# Mutating an antibody Fv against a bacterial thioredoxin domain protein

The starting design was an antibody Fv, a paired VH and VL, set against a bacterial thioredoxin domain-containing protein. All structures and effects described here came from computation and were not measured by experiment.

Target sequence: MMPVKLRYFPIYAVVLATVLVGASPATAQVMKTPMVNKHLYSSTADAHADIAAALKQARLENKRVILDFGGDWCGDCQVLDIYMHQSPNAELVEKHFVVVHIDIGRFDKNTDVARTYNIPLNKGVPALAVLDARGKLLYSQKTGEFEDMRNMSSKSVTDFLNRWKA

Starting design: VH: EVQLEQSGAELMKPGASVKISCKATGYTFTHYYIEWIKQRPGHSLEWIGEIDTNNGDTYYNEKVKGKVTFTADASSNTAYMQLSSLTSEDSAVYYCARGYGAHLYWGQGTTLTVSS VL: DIELTQSPATLSVTPGDSVSLSCRASQSVDMELHWYQQKSHESPRLLIKYAILRESGIPSRFSGSGSGTDFTLSINSVETEDFGVYFCQQTRSFPPTFGGGTKLDIK

The two are predicted to dock like this:
């Protein structure tokens, strides 16, 4: 049985994705479907190499880099990814950012990378940092701001992306 | 600091309806869902459901289908839970909370007593 | 729904004792298991998130362990303010569910 991690997200086209659209035109109850966790975080990737490659791409395309610390087991990490692929976030990400997913295992992997970018993994995941194209740290998540993405709106991601875009 | 302040205790008769409020301060209201949790005396916590405060979408525990209705008013930073057709089984403390993965912020609770 | 079974239902101890509280899930919840403390007439208080991460301001005598289906909350050298009810919660699958609780009583 597939775990259900995304059933908390409304299908915005309640008209498009909702199986059970009620007869009430003023309010619709969205029927949730089970979701499959996507493979977002490689357990074998070299995070230093991935960051270097992302910085090169960011320089060529005049973008910033988002470092996304998390794991495939993390429901909030899955939700952040879904929000980043929905409008208007998808367009903001495509235009302004290169995203690097950094696997944290069970809070025991890539801890050296997290420390370099001032990410306190003990405050929860997903945890974000923003770099400019030269690798300068512009933002690091100190307080677990996104640890609870399943309980946060897509607007929270939109506001973040607009604040940190180049 | 994040705070969730709930409306006061309610004493209701069977068959009535009641609306419990949850006013949020200290954060951007439309960035977070509001969760609702029921606790009957001497029992565990039961998740009732949640509301997306940005677009009004609601998600209910199947066990409470037709019993509860959530609304939110972004202009007043307030979420509401309405319970209808009250019975003695609805007597409980009701909490609003912010947080799904880890409920860090809880309201103080609203005690509902339904007595005939 | 994922069922969480907590044991024991009640645990009577003397301040200074060390205790372990068990939470077993009906299916794997990976790391998505959280522990709360609730004192009489109060809202629950988050102690441990993601099975092992102690929340800020929680005394170091509290620790969490386990993965998958079997989880433990440990309290080393119980203090008088620790008495109350302890709940585990899973957030792996919808709907989120809570265990039945373990009441920690003074002996």
């Amino acid at each position: 049985m597939m775990p259900v991690k995304l059933r908390y997200f409304p299908i915005y086209a309640v008209v498009l994705a909702t199986v059970l659209v009620g007869a009430s035109p003023a309010t619709a109850q969205v029927m949730k479907t089970p979701m499959v966790n996507k493979h977002l975080y490689s357990s074998t990737a070299d995070a230093h190499a991935d960051i270097a490659a992302a910085l090169k791409q960011a320089r060529l395309e005049n973008k910033r880099v988002i470092l996304d610390f998390g794991g495939d087991w993390c429901g909030d990490c899955q939700v952040l990814d879904i929000y980043m692929h929905q409008s208007p976030n998808a367009e903001l990400v495509e235009k302004h950012f290169v995203v690097v997913h950094i696997d944290i295992g069970r809070f025991d992997k890539n801890t050296d990378v997290a420390r370099t970018y001032n990410i306190p993994l003990n405050k929860g995941v997903p945890a974000l940092a923003v770099l400019d194209a030269r690798g300068k740290l512009l933002y690091s998540q100190k307080t677990g701001e996104f640890e609870d993405m399943r309980n946060m709106s897509s607007k929270s991601v939109t506001d973040f992306l607009n604040r940190w875009k180049a | 600091e994040v705070q969730l302040e709930q409306s006061g205790a309610e004493l209701m008769k069977p068959g009535a309806s009641v609306k419990i409020s949850c006013k949020a301060t200290g954060y951007t209201f439309t960035h977070y869902y509001i969760e609702w949790i029921k606790q009957r005396p001497g029992h565990s916590l039961e998740w009732i459901g949640e509301i997306d405060t940005n677009n009004g979408d609601t998600y209910y525990n199947e066990k409470v289908k037709g019993k509860v209705t959530f609304t939110a008013d972004a202009s007043s930073n307030t979420a509401y839970m309405q319970l209808s057709s009250l019975t003695s089984e609805d007597s409980a403390v009701y909490y609003c909370a912010r947080g799904y993965g880890a409920h860090l912020y809880w309201g103080q609770g609203t005690t509902l007593t339904v007595s005939s | 729904d994922i069922e969480l079974t907590q044991s024991p239902a009640t645990l009577s101890v003397t301040p200074g004792d060390s205790v372990s509280l068990s939470c077993r899930a009906s299916q794997s919840v990976d790391m998505e298991l959280h522990w709360y403390q609730q004192k009489s007439h109060e809202s629950p208080r988050l102690l441990i998130k993601y099975a092992i991460l102690r929340e800020s301001g929680i005394p170091s005598r509290f620790s969490g362990s386990g993965s998958g289906t079997d989880f433990t909350l440990s309290i080393n050298s119980v203090e008088t303010e620790d008495f109350g009810v302890y709940f585990c919660q899973q957030t792996r699958s919808f709907p989120p569910t809570f265990g039945g609780g373990t009441k920690l009583d003074i002996k």

Numbering runs sequentially along each chain and follows no antibody scheme. Binder residues carry a VH or VL label, and unlabelled residues belong to the target.

VH lay along the target from Asp148 to Asp159. In CDR-H1, VH His31 and VH Tyr33 made backbone hydrogen bonds with Ser153 and Asn151, while CDR-H3 met Asp148, Arg150 and Asn151. VH Glu50 formed a salt bridge with Lys32.

VL covered the aromatic residues Trp73 and Phe107 with its first two CDRs. Nearby, VL Glu32 paired with Arg150, and the framework residue VL Lys49 paired with Glu147. Each variant was built on the best design so far, called the baseline, and compared with it.

## VH Y33F

For VH Y33F, predicted binding to the target was higher. The original CDR-H1 tyrosine had packed against Asn151 and Met152, with a backbone hydrogen bond to Asn151. Phenylalanine kept these contacts, added further backbone bonding to Asn151 and reached Ser153, although VH Gly99 lost its hydrogen bond to Asp148.

The two side chains differ only by a hydroxyl. Burying a hydroxyl means stripping away its water, so the ring may have settled more easily without one. This variant became the baseline.

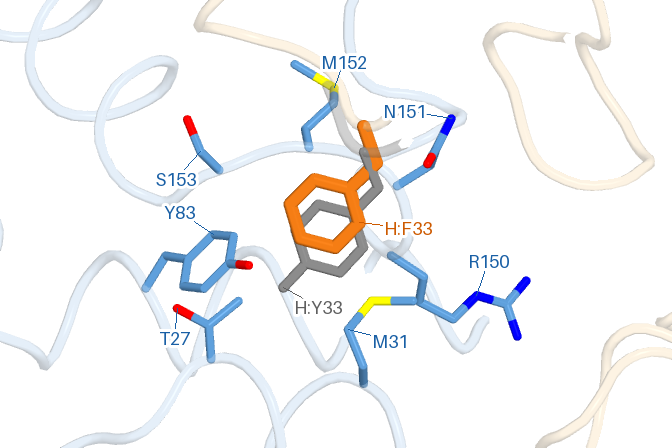
VH Y33F near Tyr83, Asn151, Met152 and Ser153, with the old side chain in gray, the new one in orange and target residues in blue. Throughout, dashed lines are the polar contacts of just the one model drawn; the text counts only contacts that most of the models share.

## VH Y100I + VL I52F

With VH Y100I + VL I52F in place, the model appeared to outbind the baseline. In CDR-H3, VH Tyr100 had rested on Arg150 and Asn151, whereas the smaller isoleucine touched only Asn151. In CDR-L2, VL Phe52 took over the isoleucine's contact with Phe107. Elsewhere, VH Ala102 began to pack on Glu147, and VH Phe33 gave up its added backbone bond.

An aromatic ring is a plausible partner for Phe107, and a smaller residue may have let CDR-H3 reseat, but the gain could not be assigned to either mutation. Both were carried forward in the new baseline.

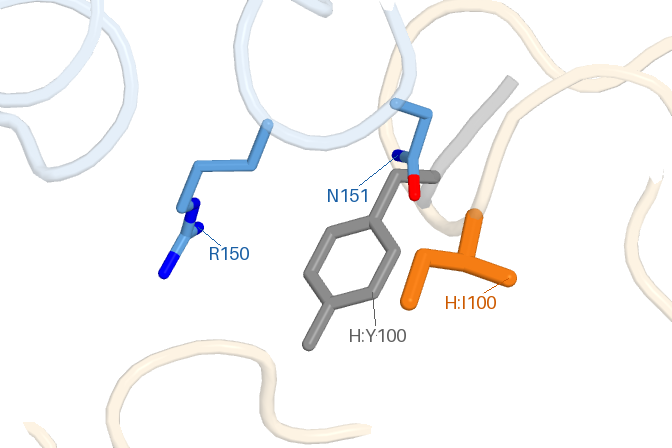
VH Y100I beside Arg150 and Asn151.

## VH F33Y + VH N54E

Given VH F33Y + VH N54E, the binder was predicted to bind the target far worse. In the baseline, VH Phe33 lay against Lys32 and the run from Asn151 to Ser153, and VH Asn54 in CDR-H2 packed on Lys155. The variant could not be placed reliably on the target, so there were no new contacts to interpret.

A glutamate near a lysine might seem attractive, but any such benefit did not rescue this pair. Neither mutation was kept.

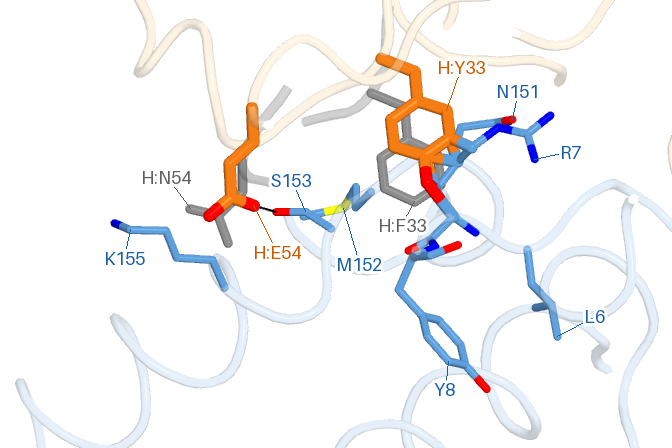
VH F33Y + VH N54E, drawn with Asn151, Met152, Ser153 and Lys155.

## VH R98L + VH A102L

For VH R98L + VH A102L, computed binding was much lower. The two CDR-H3 positions changed little in their own contacts: leucine grazed Asp148 as VH Arg98 had, and VH Leu102 packed on Glu147 as alanine had. The losses fell on other residues. VH His103 no longer bonded to or packed on Glu147, and VL Lys49 lost its hydrogen bond to the Lys123 backbone.

Removing a positive charge and adding hydrophobic bulk probably suited this acidic patch poorly, and may also have reshaped the loop. The baseline stayed as it was.

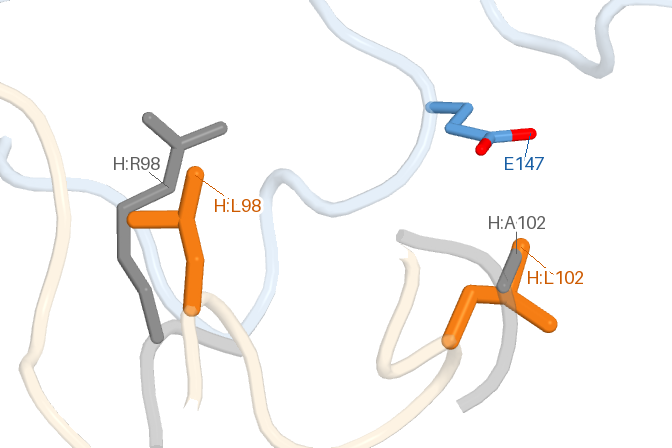
VH R98L + VH A102L near Glu147.

## VH I100Y + VL F52N

With VH I100Y + VL F52N, the modelled binder fell far short of the baseline. The restored tyrosine added Arg150 to the contact with Asn151, and backbone-mediated hydrogen bonds returned between VH Gly101 and Asp148 and between VL Tyr50 and Glu147. However, VL Asn52 hardly reached Phe107, where phenylalanine had packed. VH Phe33 also left Ser153, VH Ala102 left Glu147, and VH His103 lost its bond to Glu147.

The recovered hydrogen bonds apparently did not make up for these losses. Both mutations were dropped.

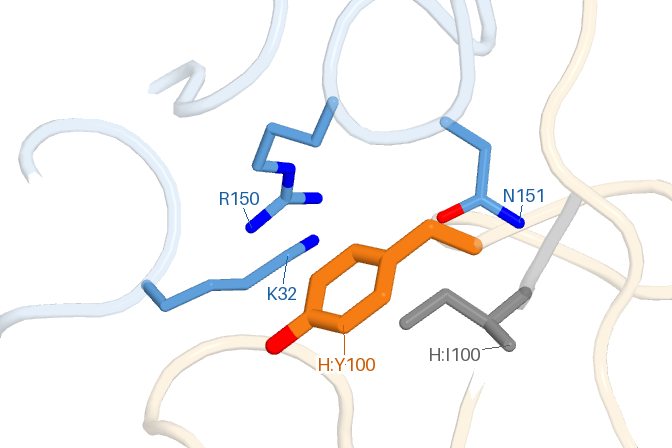
VH I100Y with Lys32, Arg150 and Asn151.

## VL E32D + VL S56T

Given VL E32D + VL S56T, the binder was expected to bind about as well as the baseline. In CDR-L1, the shorter aspartate kept the salt bridge to Arg150 but lost the glutamate's hydrogen bond to the Gly75 backbone. In CDR-L2, threonine bonded to Lys123 just as serine had. VL Tyr50 gained a bond to the Glu147 backbone, while VH Ile100 slipped off Asn151.

Each mutation preserved its functional group, a carboxylate or a hydroxyl, which likely explains the tolerance. With no clear gain, the baseline was retained.

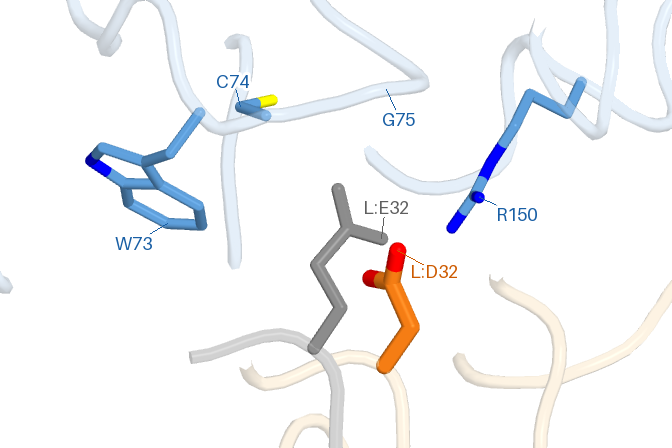
VL E32D among Trp73, Cys74, Gly75 and Arg150.

## VH H31S

For VH H31S, predicted binding was far lower. The CDR-H1 histidine had lain on the helix bearing Lys155, Ser156 and Asp159, and had hydrogen-bonded to Asp159. Serine kept only the backbone bond with Ser153. Packing was also lost at VH Asn54, VH Ile100 and VH Ala102.

This single mutation pointed directly to the histidine side chain as important. Serine is polar too, but was presumably too short to cover the helix or reach Asp159. It was not carried forward.

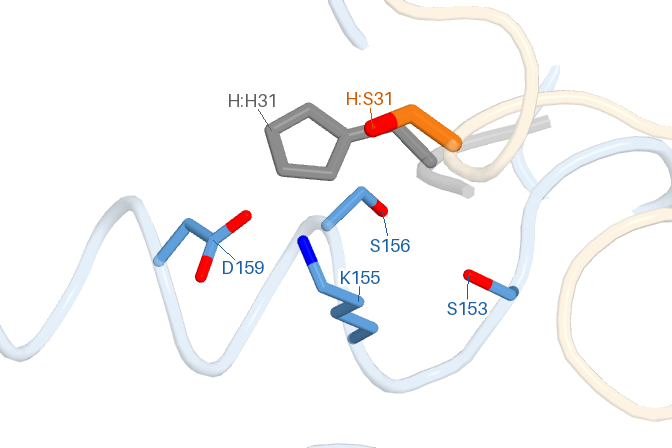
VH H31S facing Ser153, Lys155, Ser156 and Asp159.

## VH G99P + VL D30G

With VH G99P + VL D30G in place, the model appeared to underperform the baseline. Proline packed on Asn151, which glycine had only brushed, but VH Ile100, VH Ala102 and VH His103 all lost packing contacts. In CDR-L1, VL Asp30 had formed a salt bridge with Arg106 in the baseline, and glycine made no lasting contact.

Proline restricts the backbone and could have distorted CDR-H3, while the missing charge pair offered another explanation. The variant could not distinguish these and was set aside.

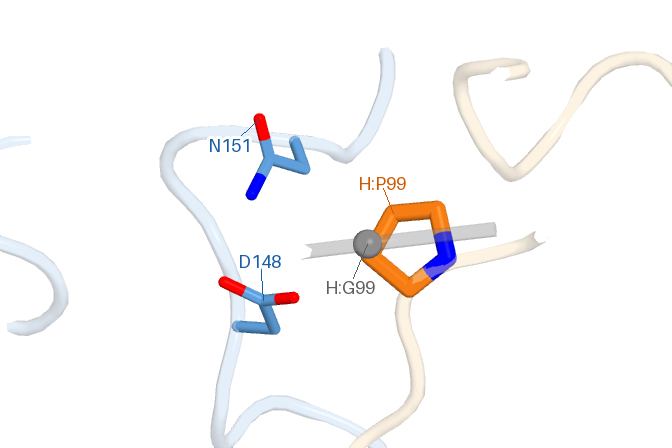
VH G99P next to Asp148 and Asn151.

## VH H31Y + VL S56R

Given VH H31Y + VL S56R, the binder was predicted to bind worse. Tyrosine reproduced the histidine's contacts with Ser153, Lys155, Ser156 and Asp159, including the hydrogen bonds. Arginine, in contrast, replaced the serine's hydrogen bond to Lys123 with a positive charge close to that lysine. VL Lys49 lost its bond to the Lys123 backbone, and VH Ile100 lost contact with Asn151.

Charge repulsion was the more visible suspect, although tyrosine was not tested alone and might have contributed. The baseline was unchanged.

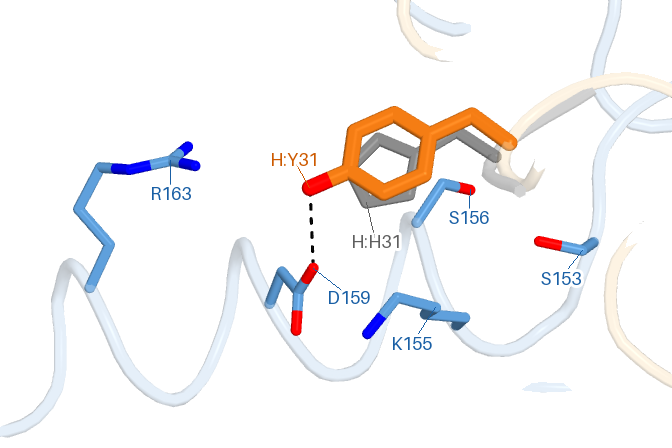
VH H31Y with Ser153, Lys155, Ser156, Asp159 and Arg163.

## VL D30A + VL F52N

For VL D30A + VL F52N, modelled binding was lower. Alanine could not maintain the aspartate's salt bridge to Arg106, and asparagine again made only a glancing contact with Phe107. VH Ala102 also came away from Glu147.

The pair weakened contacts with adjacent target residues, one charged and one aromatic. This agreed with the earlier variants that removed VL Asp30 or VL Phe52, though neither removal was ever isolated. Both baseline residues were kept.

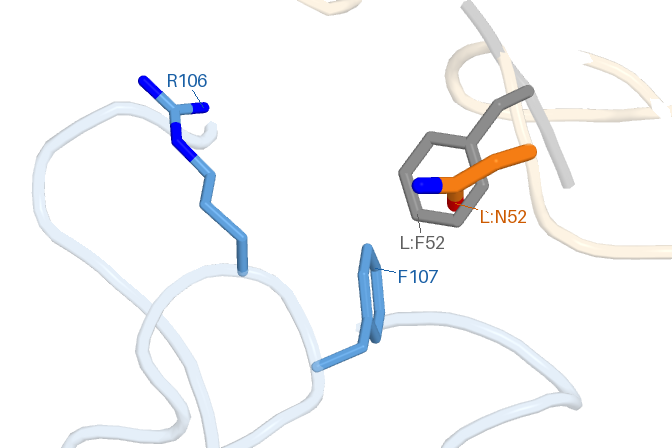
VL F52N beside Arg106 and Phe107.

## VL E32M + VL R92N

With VL E32M + VL R92N, predicted binding fell well below that of the baseline. VL Glu32 had engaged both Arg150 and the Gly75 backbone, while VL Arg92 in CDR-L3 had lightly touched Asn37 and Arg150. No dependable binding arrangement emerged for the variant.

Methionine is roughly as long as glutamate but cannot form a salt bridge, which may have mattered. The share due to the arginine mutation remained unknown, and the pair was discarded.

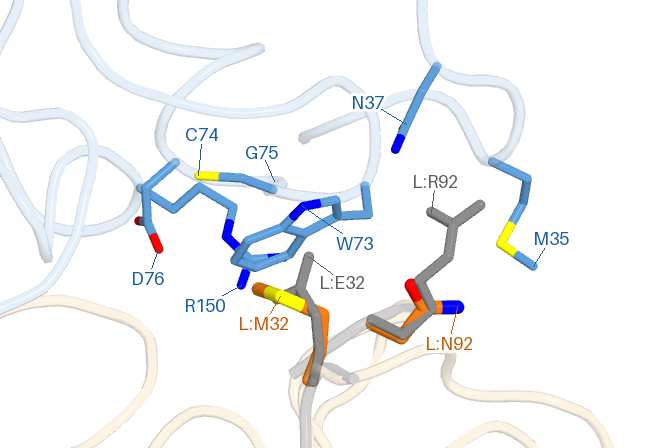
VL E32M + VL R92N laid onto the baseline's pose, near Asn37, Trp73, Gly75, Asp76 and Arg150.

## VL E32V

Given VL E32V alone, the binder was expected to bind the target worse. Valine just skimmed Trp73 and Arg150, making neither the salt bridge nor the hydrogen bond to Gly75. No other contacts were lost.

Aspartate had been tolerated without the Gly75 bond, so the charge pairing with Arg150 was probably the more valuable of the two interactions. Glutamate stayed in the baseline.

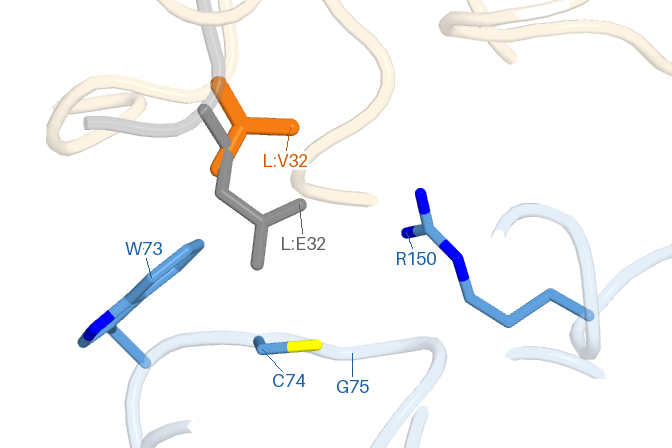
VL E32V with Trp73, Cys74, Gly75 and Arg150.

## VL E32W

For VL E32W, computed binding was much lower. Tryptophan packed on Met35 and Gly75 in place of the glutamate's polar interactions, and the binder shifted on the target. VH Ala102 and VH His103 both lost their hold on Glu147.

The large ring seemed to add a steric problem to the loss of charge, with effects reaching into VH. The mutation was not kept.

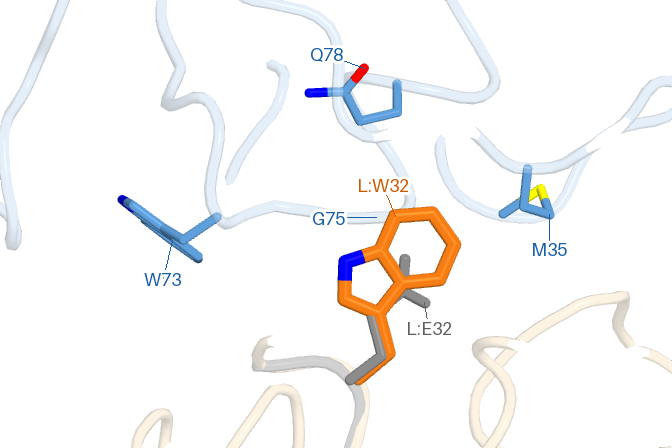
VL E32W near Met35, Trp73, Gly75 and Gln78, with the old binder laid onto the new pose.

## VH F33Y

With VH F33Y alone, the model appeared to underperform the baseline. Tyrosine kept the phenylalanine's contacts with Lys32, Asn151, Met152 and Ser153, and even added a hydrogen bond to Tyr83.

The contacts therefore did not explain the loss. The new bond may not have repaid the cost of desolvating the hydroxyl, which would fit the first variant. This mutation could also account for part of the drop seen when it was paired with VH N54E. Phenylalanine was retained.

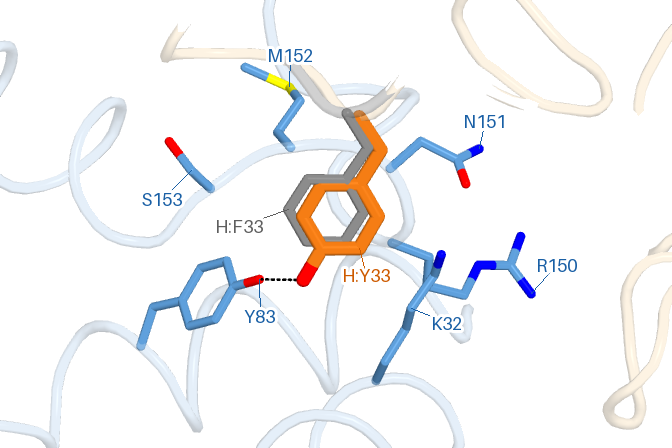
VH F33Y among Lys32, Tyr83, Asn151, Met152 and Ser153.

## VH D52N + VH N54D

Given VH D52N + VH N54D, the binder was predicted to bind the target better. VH Asn52 grazed Ser153 as aspartate had, and VH Asp54 packed on Lys155 as asparagine had, so the contacts offered no clear explanation.

The swap moved a negative charge along CDR-H2 toward Lys155, which may have improved the electrostatics without forming a salt bridge. Since the earlier variant carrying VH N54E had fared poorly, an acid there was no guarantee of a gain. The pair was adopted together as the new baseline.

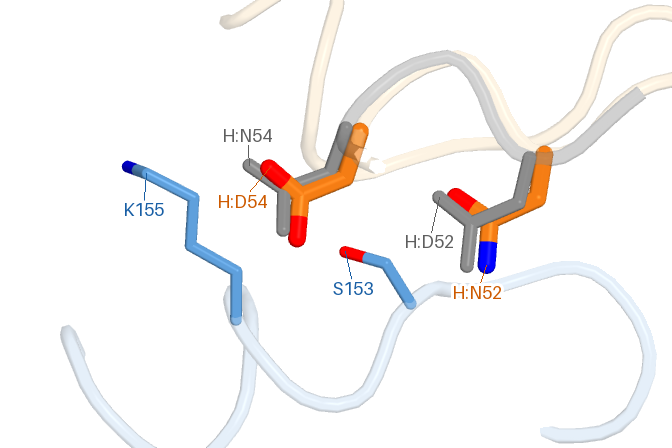
VH D52N + VH N54D beside Ser153 and Lys155.

## VL L53M + VL F94L

For VL L53M + VL F94L, predicted binding held about steady. In CDR-L2, methionine kept the leucine's packing on Phe107 and Asn122 and extended it to Lys123. In CDR-L3, a faint contact with Thr33 gave way to an equally faint one with Lys32. Meanwhile, VH Tyr59 left Lys32, and VL Met31 left Arg106 and Phe107.

Both positions remained hydrophobic, and the gains and losses may have cancelled. The baseline was kept.

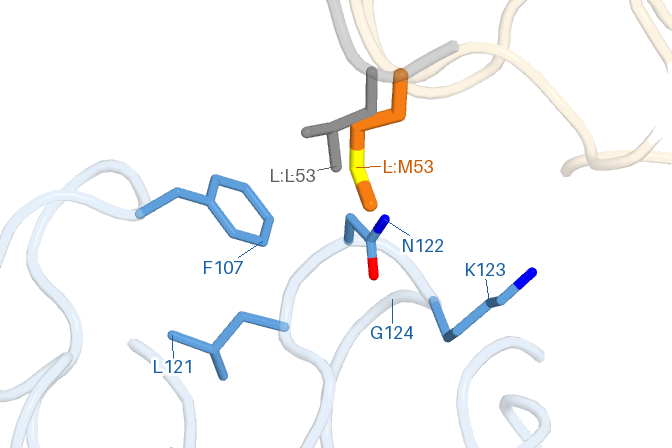
VL L53M with Phe107, Asn122 and Lys123.

## The final design and what the target favors

The best design overall was the variant that introduced VH D52N + VH N54D. It also carried VH Y33F, VH Y100I and VL I52F. Its modelled interface was confident, and it was predicted to bind far better than the starting design.

Final design: VH: EVQLEQSGAELMKPGASVKISCKATGYTFTHYFIEWIKQRPGHSLEWIGEINTDNGDTYYNEKVKGKVTFTADASSNTAYMQLSSLTSEDSAVYYCARGIGAHLYWGQGTTLTVSS VL: DIELTQSPATLSVTPGDSVSLSCRASQSVDMELHWYQQKSHESPRLLIKYAFLRESGIPSRFSGSGSGTDFTLSINSVETEDFGVYFCQQTRSFPPTFGGGTKLDIK

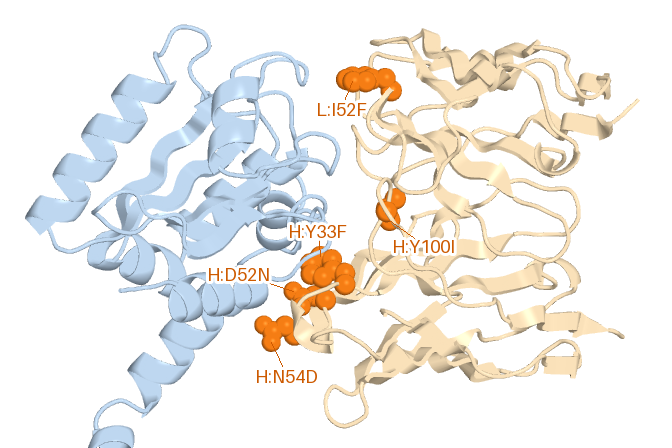
The whole final complex, with the target in pale blue, the binder in pale orange and side chains that differ from the start as orange spheres.

The clearest predicted preferences came from single mutations. VH position 31 favored a side chain able to cover the helix at Lys155 and Ser156 and bond to Asp159, as histidine did. VH position 33 favored phenylalanine over tyrosine against Asn151 to Ser153. VL position 32 favored a carboxylate facing Arg150.

Paired mutations gave more tentative guidance. The predictions favored an aromatic ring at VL position 52 on Phe107, an acid at VL position 30 for Arg106, and a small hydroxyl side chain at VL position 56 for Lys123. In VH, they favored Ile100 in company with VL Phe52, and the combination of VH Asn52 and VH Asp54 near Ser153 and Lys155.

The predictions argued against shortening VH His31 to serine or putting hydrophobic residues at VL position 32. With less certainty, they also disfavored a positive charge beside Lys123, and leucines or proline at the CDR-H3 positions tested near Glu147 and Asp148.